Antibody Fv design against a bacterial metallopeptidase family protein

Target, a metallopeptidase family protein from Bacteria: MDMVIFESLIEDAIERIPKKFKKILEKENIKLLAREKTPDAIHDKFKNSIVFGVFIGVPHNKRSIFNIQSEPTRIELYKESFEQVFKKEEEIETQIVKTVIHEIGHYFGFSEEELRHYRV

Starting Fv (heavy chain H: and light chain L:, each numbered sequentially): VH: QVQLVQSGAEVKKPGASVKVSCKASGYTNEYSPLNWMRQAPGQGLEWMGWILIGYGPATYADKFQGRVTFTLDTSISTAYMELSRLRSDDTAVYYCAREVEDEEKNASYLIWGQGTLVTVSS VL: DVVMTQSPLSLPVTLGQPASISCRSSQSLLDSSGEDDLHWYLQKPGQSPQLLIYENSNRFSGVPDRFSGSGSGTDFTLKISRVEAEDVGVYYCMQTLQDPLTFGQGTKLEIK

Co-folded model of the target and the binder:
């Protein structure tokens, strides 16, 4: 799909996220960014896995005043990853919602193992 | 028209555990925080933490960390709060409260269950 | 933790007269979207808390228009323009700006 269409699916997915979590994204200035592909560094770290998105930033419980020059806290979403698994835009939108909620768990400092335990 | 129906009153001895259920009916958001509160007799309200409906991560108030566990059974739209190693000062009415969004006003509020009295006595 | 302080803690009122309850927070409750994350509840004897006002100024469905919320930031007021017998109970303010959610101590409204 076109990147513009993927970005519109991200905007639609935001409306399905709990208001408590939308307020966190706004308060902490966490950006949702569309990317064409998973970066090589991330692909190498998670070999043989499809990575839909990553949280990039300092978790809430580890913040410091000396982190002011860092790149913006963000959740990156990888268009090609969604396209490898899903064909319909509706399915991609739903998976974006799940991915963003999962990555917000990382903002709270939960590990992948802990997040898997709480999945429903 | 979300409604939350909690399990019935319980009497427990010190050292036991209690598991309170909270069943949702009516339309709810796909993902919403469900809070747990309690109120000891004649006292104010105290927050115990929340669990995310639809996904499952939980946060616990420091006071209850290590004694309380929140769980979900999404197949029956039911959340659970389990409090272990009960003491007499855990005697309280326990409430679940779920976040609901008012889209017209761009606002949110809590809908509360009816409460569950837990009495801890020797 | 955000400390919520209510006053008065006891409020005897004559039927038909106005009543006013104050809630002060230890920090601003204004969120990033410009809303005050402050809510008012009434707990009637033997009942669960009933929502009156959410996000400071929004009256919940079915709540009479004699109830109103005002203020901003750290200072909030619940007003009852004409107290009725059904208004008896304990009033709580609650903030949802941040975890832990915290409540005022309660204000017991009684009819003189």
């Amino acid at each position: 799909m076109d990147m513009v269409i993927f970005e519109s699916l991200i905007e639609d997915a935001i409306e399905r996220i709990p208001k408590k979590f939308k307020k966190i994204l706004e308060k902490e200035n966490i950006k949702l960014l569309a990317r064409e592909k998973t970066p090589d560094a991330i692909h190498d770290k998670f070999k043989n896995s499809i990575v839909f998105g990553v949280f990039i930033g300092v978790p809430h419980n580890k913040r410091s005043i000396f982190n002011i020059q860092s790149e913006p806290t963000r959740i990156e979403l990888y268009k090609e990853s969604f396209e490898q698994v899903f064909k319909k835009e509706e399915e991609i939108e739903t998976q974006i919602v799940k991915t963003v909620i999962h990555e917000i768990g990382h903002y709270f400092g939960f590990s992948e193992e802990e997040l898997r335990h709480y999945r429903v | 028209q979300v409604q939350l129906v909690q399990s019935g009153a319980e009497v427990k001895k010190p050292g036991a555990s209690v598991k309170v259920s909270c069943k949702a009916s009516g339309y709810t958001n796909e993902y919403s925080p469900l809070n747990w509160m309690r109120q000891a007799p004649g006292q104010g309200l105290e927050w115990m933490g929340w669990i995310l409906i639809g996904y499952g991560p939980a946060t616990y108030a420091d006071k209850f960390q290590g004694r309380v566990t929140f769980t979900l059974d999404t197949s029956i739209s039911t959340a659970y709060m389990e409090l272990s190693r009960l003491r007499s000062d855990d005697t309280a009415v326990y409430y679940c409260a779920r976040e609901v969004e008012d889209e017209e006003k761009n606002a949110s509020y809590l809908i509360w269950g009816q409460g569950t009295l837990v009495t801890v006595s020797s | 933790d955000v400390v919520m302080t209510q006053s008065p803690l006891s409020l005897p009122v004559t039927l038909g007269q106005p009543a006013s309850i104050s809630c002060r927070s230890s920090q601003s409750l204004l969120d990033s979207s410009g809303e005050d994350d402050l809510h008012w509840y009434l707990q009637k004897p033997g009942q669960s808390p009933q929502l009156l006002i959410y996000e400071n100024s929004n009256r919940f469905s079915g709540v009479p228009d004699r109830f109103s919320g005002s203020g901003s930031g750290t200072d909030f007021t619940l007003k009852i323009s004409r107290v009725e017998a059904e208004d008896v109970g304990v009033y709580y303010c609650m903030q949802t700006l941040q975890d832990p959610l915290t409540f005022g101590q309660g204000t017991k409204l009684e009819i003189k």

Every structure here is computed rather than measured, and each statement about binding is a prediction drawn from how the modeled interface rates.

Round 1. The swaps H:Y31V, H:S32V and H:A58I rank far worse than the starting design, which stays the incumbent. The H:Y31 ring lies against target P18, V97 and I101, while H:S32 only grazes P18 and H:A58 grazes F110 and Y118. The variant cannot be placed reliably, so its contacts are unknown. Valine may be too short to cover the ring's hydrophobic patch, but the other swaps could also matter.

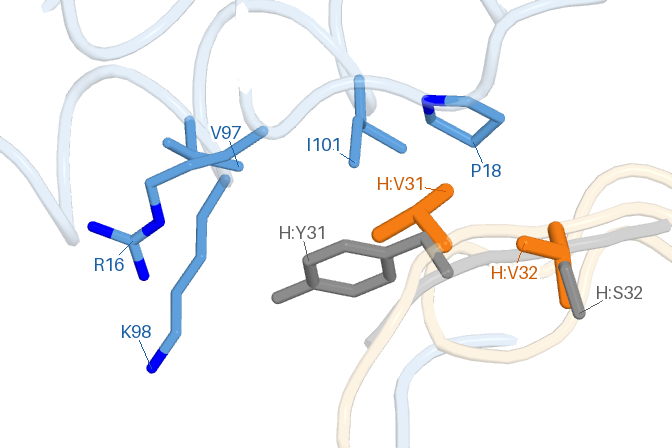
H:Y31V and H:S32V on the earlier pose near target P18, V97 and I101, with old side chains gray, new ones orange and target residues blue. Each close-up shows one of several predicted models, with close polar atoms joined by dashes; a bond that most other predictions lack is treated as absent in the text.

Round 2. With H:P33S and H:G54L, the design ranks about level with the incumbent, and neither swap is kept. Serine rests against target K20 as proline does, and leucine turns a faint contact with V120 into packing against F21 and V120. The pose shifts, adding contacts for H:L52 and H:Y55 but costing others, including the salt bridge from H:E30 to target R16. Gains and losses appear to cancel.

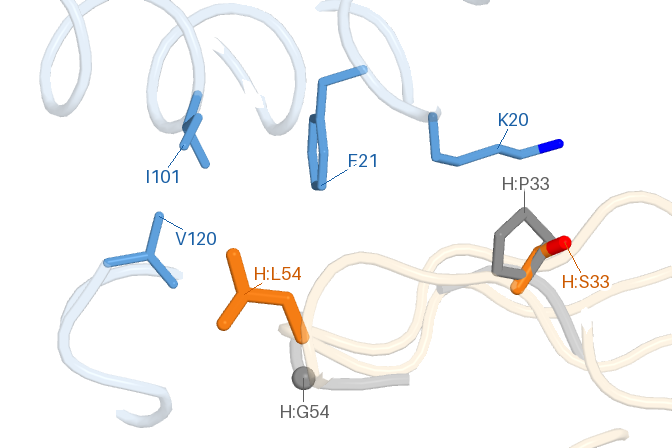
H:G54L and H:P33S near target K20, F21, I101 and V120, with the old binder laid onto the new pose.

Round 3. Pairing H:S32W with L:D99A makes the design far less likely to bind, by the model. In the incumbent, H:S32 just brushes target P18 and L:D99 forms a salt bridge with K20. No dependable pose emerges for the variant. Alanine cannot pair with lysine, and tryptophan may crowd the loop, so either swap could be responsible.

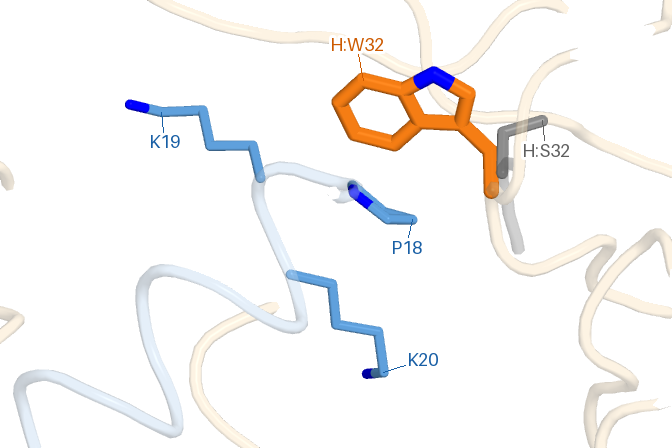
H:S32W on the earlier pose, beside target P18, K19 and K20.

Round 4. The combination of H:E30M, H:G56S and L:D37A underperforms heavily in silico. It removes two acids that pair with target bases, H:E30 with R16 and L:D37 with K23, along with a glycine that skims Y118. The variant's placement is uncertain. Lost charge pairing with nothing to compensate is a plausible cause, as is a change in loop shape at the glycine.

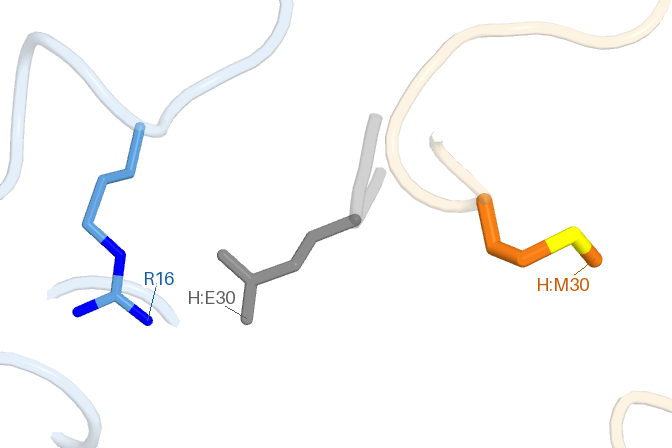
H:E30M on the earlier pose, beside target R16.

Round 5. H:P33N, H:G54Q and H:Y55H together rank much worse. Beforehand, H:P33 leans on target K20, H:G54 lies at the edge of V120, and H:Y55 packs against target I101 and H102, hydrogen bonding to the latter. The model gives no trustworthy new contacts. Three polar replacements may be a poor match for this largely nonpolar surface.

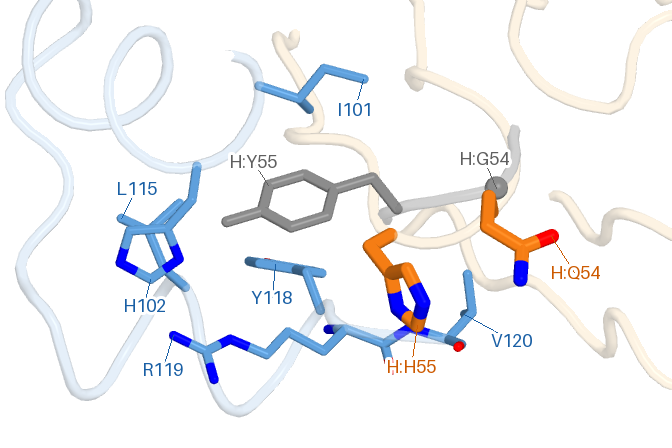
H:Y55H and H:G54Q on the earlier pose, near target I101, H102, Y118 and V120.

Round 6. A variant carrying H:S32I, H:G54D and H:Y55F is much less likely to bind, by the model, so the starting design remains the incumbent. The first two positions originally make only glancing contact with target P18 and V120, and phenylalanine lacks the hydroxyl of H:Y55, which hydrogen bonds to target H102. Without a reliable pose the cause stays open, though a charge beside V120 or a branched side chain at H:32 could be costly.

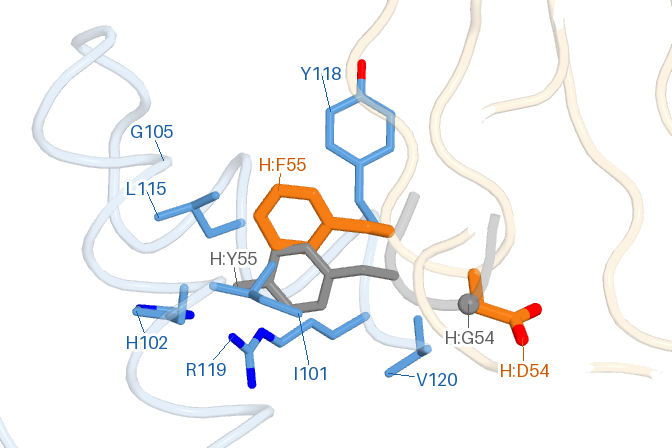
H:Y55F and H:G54D near target I101, H102, Y118 and V120.

Round 7. H:Y55F with H:A58R outperforms the incumbent in silico, and both swaps carry forward. The pose shifts, and H:F55 trades the hydrogen bond to target H102 for broad packing against F21, I101, G105, F110, L115, Y118 and V120. H:R58 only brushes F108. H:P57 gains contact with F108 and L:T96 a backbone hydrogen bond to K23, while the H:E30 salt bridge breaks. Burial of a fully nonpolar ring probably helps, although it is not tested alone. The result also suggests that phenylalanine by itself does not explain round 6.

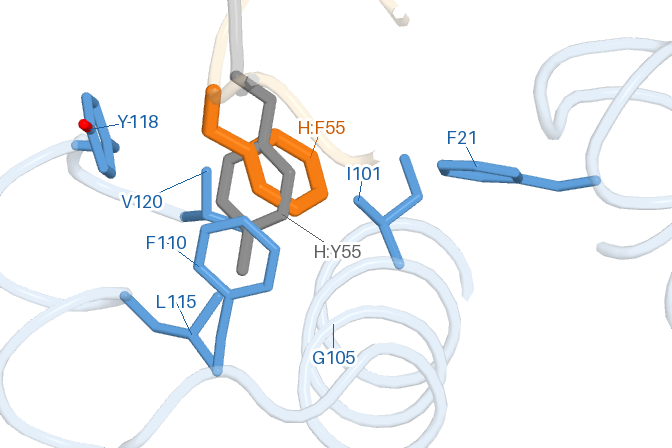
H:Y55F among target F21, I101, F110, L115, Y118 and V120, with the old binder laid onto the new pose.

Round 8. Against the new incumbent, H:Y31T, H:L52T and H:G56I rank far worse. H:Y31 covers target P18 and I101, H:L52 sits against F21, and H:G56 lightly meets F110. The variant finds no convincing pose. The two threonines offer less nonpolar surface, and isoleucine restricts a backbone that glycine leaves flexible, so several causes are plausible.

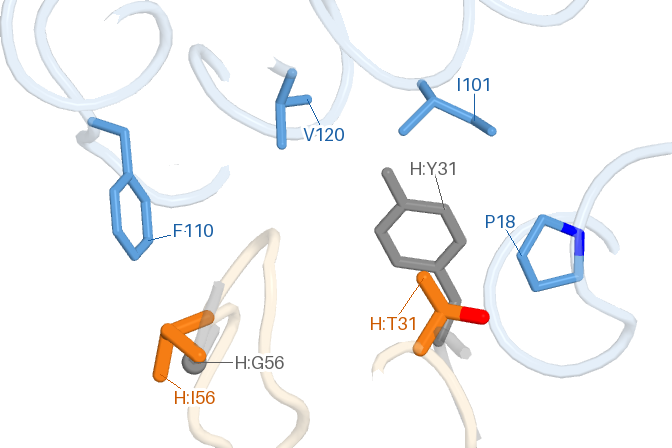
H:Y31T and H:G56I on the earlier pose, near target P18, I101, F110 and V120.

Round 9. Introducing H:P57I, L:S33N and L:L97D leaves the ranking essentially unchanged, and the incumbent stays. In a shifted pose, H:I57 keeps proline's contacts with target F21, F108 and F110 and adds I101, G105 and L115. L:D97 replaces a faint touch on K23 with a salt bridge and a backbone hydrogen bond to K27. However, L:N33 loses serine's hydrogen bond to K22 and H:F55 leaves F21 and G105, which may offset the gains.

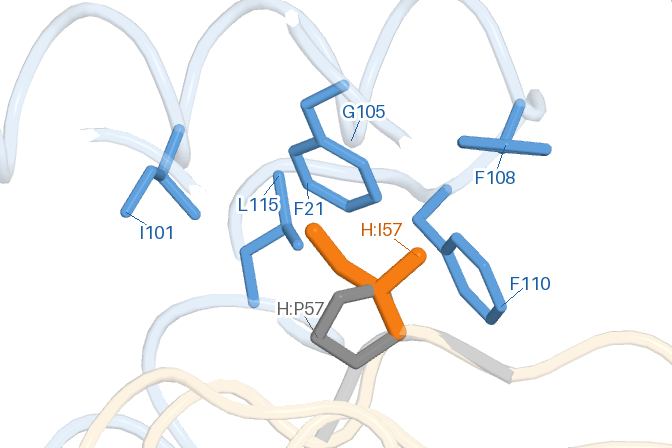
H:P57I among target F21, I101, F108, F110 and L115, with the old binder laid onto the new pose.

Round 10. H:F55R, L:S33G and L:L97F underperform by a wide margin in silico. They remove the ring nestled in the target's hydrophobic patch, the serine that hydrogen bonds to K22 and a leucine that hardly reaches K23. The new arrangement is unresolved. Putting charged arginine among nonpolar residues seems the likeliest problem, though the light-chain swaps may contribute.

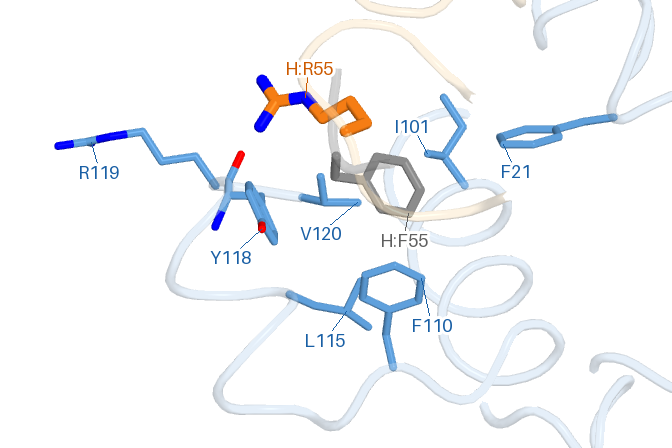
H:F55R on the earlier pose, among target F21, I101, F110, L115, Y118 and V120.

Round 11. After H:P57V and L:E35N, the design ranks much worse. Valine holds target F108 and F110 but loses F21, and L:N35 grazes K19 where glutamate has no stable partner. H:F55 also comes away from F21 and G105. Looser packing around F21 may contribute, but H:W50 gains that contact and H:F55 has the same losses in round 9, so the contacts do not explain the size of the drop.

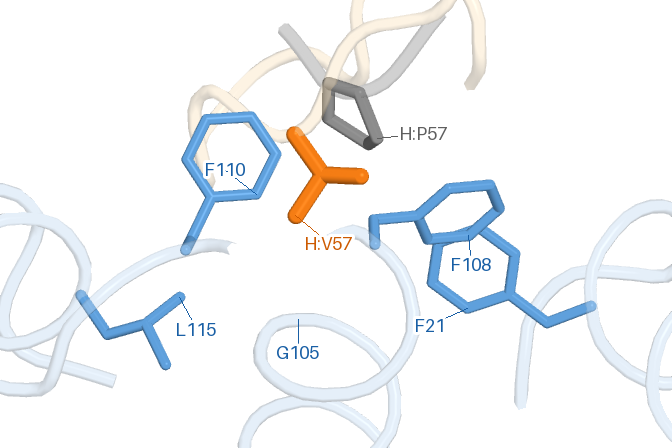
H:P57V near target F21, G105, F108, F110 and L115.

Round 12. The swaps H:Y31F, H:S32I and H:L52D give a design far less likely to bind, by the model. In the incumbent, H:Y31 meets target P18 and I101, H:S32 has no lasting contact and H:L52 presses against F21. The variant's pose is too uncertain to read. Since phenylalanine preserves the ring, suspicion falls more on the aspartate facing F21 or the added bulk at H:32.

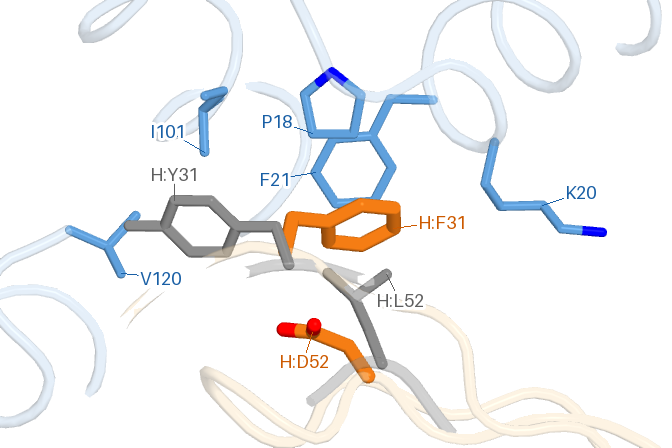
H:Y31F and H:L52D on the earlier pose, near target P18, F21 and I101.

Round 13. With H:P33I, L:D37W and L:L97W, the design ranks far better and becomes the incumbent, keeping all three swaps. H:I33 retains the contact with target K20 and also reaches F21. L:W37 gives up the K23 salt bridge to lie against K23 and K27, while L:W97 replaces a marginal K23 contact with packing and a backbone hydrogen bond to K27. The pose shifts, restoring the H:E30 salt bridge to R16 and bringing H:Y31 onto R16, though H:F55 leaves F21 and G105. Lysine's long hydrocarbon stem suits a broad indole ring, which may explain part of the gain, but no swap is isolated.

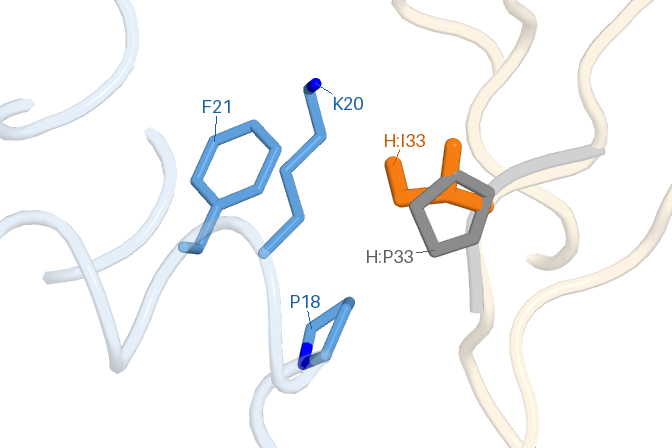
H:P33I beside target P18, K20 and F21, with the old binder laid onto the new pose.

Round 14. H:G56A, H:E99R and L:E55D sharply underperform the new incumbent in silico. H:E99 lies against target K19 and K20 and hydrogen bonds to their backbone, L:E55 forms a salt bridge with K23, and H:G56 skims Y118. The model cannot settle the variant on the target. Arginine would bring positive charge to a lysine-rich stretch, and the shorter aspartate might not reach K23.

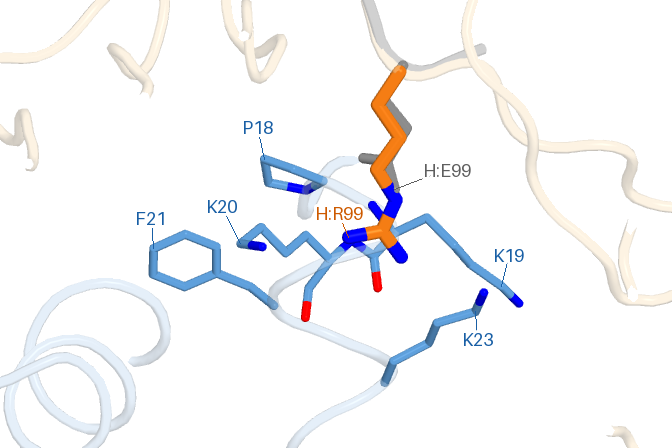
H:E99R on the earlier pose, near target K19, K20, F21 and K23.

Round 15. Swapping a serine in each chain, H:S32I and L:S32Y, makes the design much less likely to bind, by the model. H:I32 loses a faint contact with target P18, whereas L:Y32 moves from grazing E26 to packing against K27, E28 and N29. H:E99 stops packing against K19. These changes hardly account for so large a fall, though isoleucine may disturb its own loop, consistent with the other swaps at H:32.

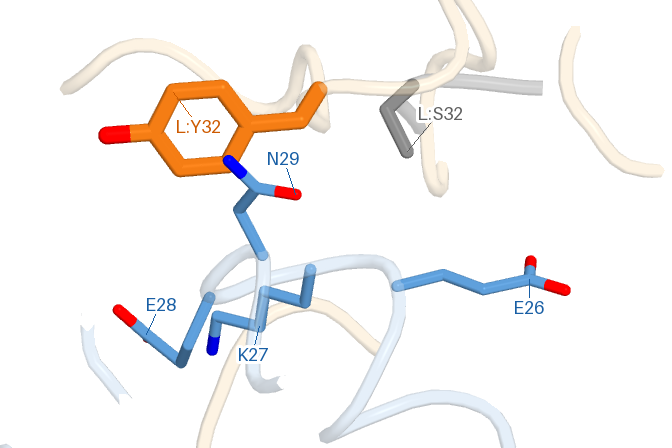
L:S32Y beside target E26, K27, E28 and N29.

Round 16. The pair H:P57I and H:R58M ranks far worse. Isoleucine keeps target F110 and Y118 and adds L115, and methionine rests on Y118 as arginine does. Farther away, H:Y31 loses its hydrogen bond and packing with R16 and H:L52 leaves P18, although new contacts include a salt bridge from L:D31 to K23. The losses near R16 and P18 may outweigh the gains.

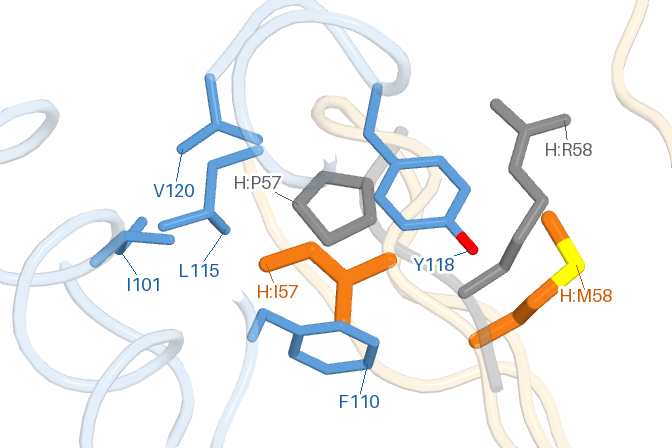
H:P57I and H:R58M near target F110, L115 and Y118.

Round 17. Combining H:G56R, H:E103D and H:N106F yields a design that underperforms greatly in silico. H:R56 loses glycine's light touch on target Y118, and H:D103 avoids glutamate's like-charge approach to E15 without finding a partner. H:F106 has a backbone hydrogen bond to K19 in place of asparagine's bond. Again H:Y31 leaves R16 and H:L52 leaves P18, suggesting that these contacts matter.

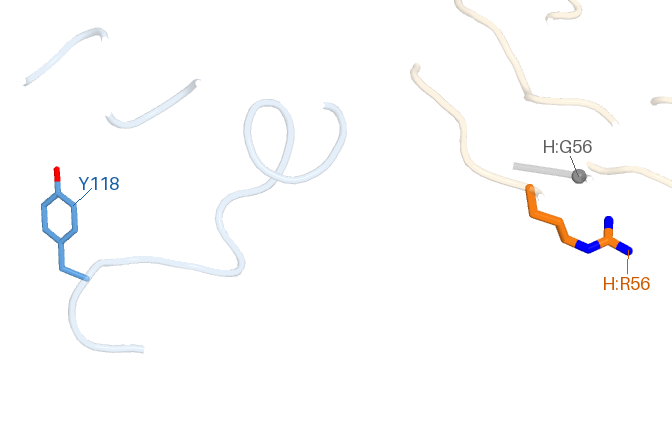
H:G56R beside target Y118.

The best design overall is the incumbent from round 13, which carries H:P33I, H:Y55F, H:A58R, L:D37W and L:L97W. It ranks far better than the start, and its interface is predicted with confidence.

Final Fv: VH: QVQLVQSGAEVKKPGASVKVSCKASGYTNEYSILNWMRQAPGQGLEWMGWILIGFGPRTYADKFQGRVTFTLDTSISTAYMELSRLRSDDTAVYYCAREVEDEEKNASYLIWGQGTLVTVSS VL: DVVMTQSPLSLPVTLGQPASISCRSSQSLLDSSGEDWLHWYLQKPGQSPQLLIYENSNRFSGVPDRFSGSGSGTDFTLKISRVEAEDVGVYYCMQTWQDPLTFGQGTKLEIK

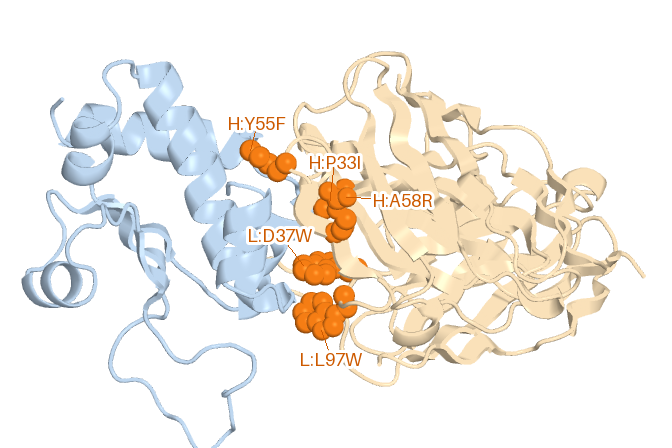
The whole final complex, with the target pale blue, the binder pale orange and side chains that differ from the start as orange spheres.

The predictions favor nonpolar heavy-chain side chains over the target's hydrophobic face. H:I33, H:W50 and H:L52 gather around target F21, H:F55 covers V97, K98, I101 and V120, and H:P57 meets F110 and Y118. A tyrosine at H:31 both packs and hydrogen bonds with target R16, which also pairs with H:E30.

Along the target's lysine-rich helix, they favor acids mixed with large aromatic rings. H:E99 and H:E101 hydrogen bond to the backbone at K19, and H:E101, L:D99 and L:E55 form salt bridges with K22, K20 and K23, respectively. Tryptophans at L:37 and L:97 lie against K27, with L:W37 also covering K23, so a salt bridge can be given up when other contacts compensate.

The predictions disfavor polar or charged replacements at H:52 and H:55, smaller side chains at H:31, and positive charge at H:99. Every variant that enlarges H:S32 or H:G56 also ranks far worse, although both scarcely meet the target. Because swaps always come in groups, these preferences are inferences, but they point to keeping those two positions small, the central contacts nonpolar and the partners of the lysines acidic or aromatic.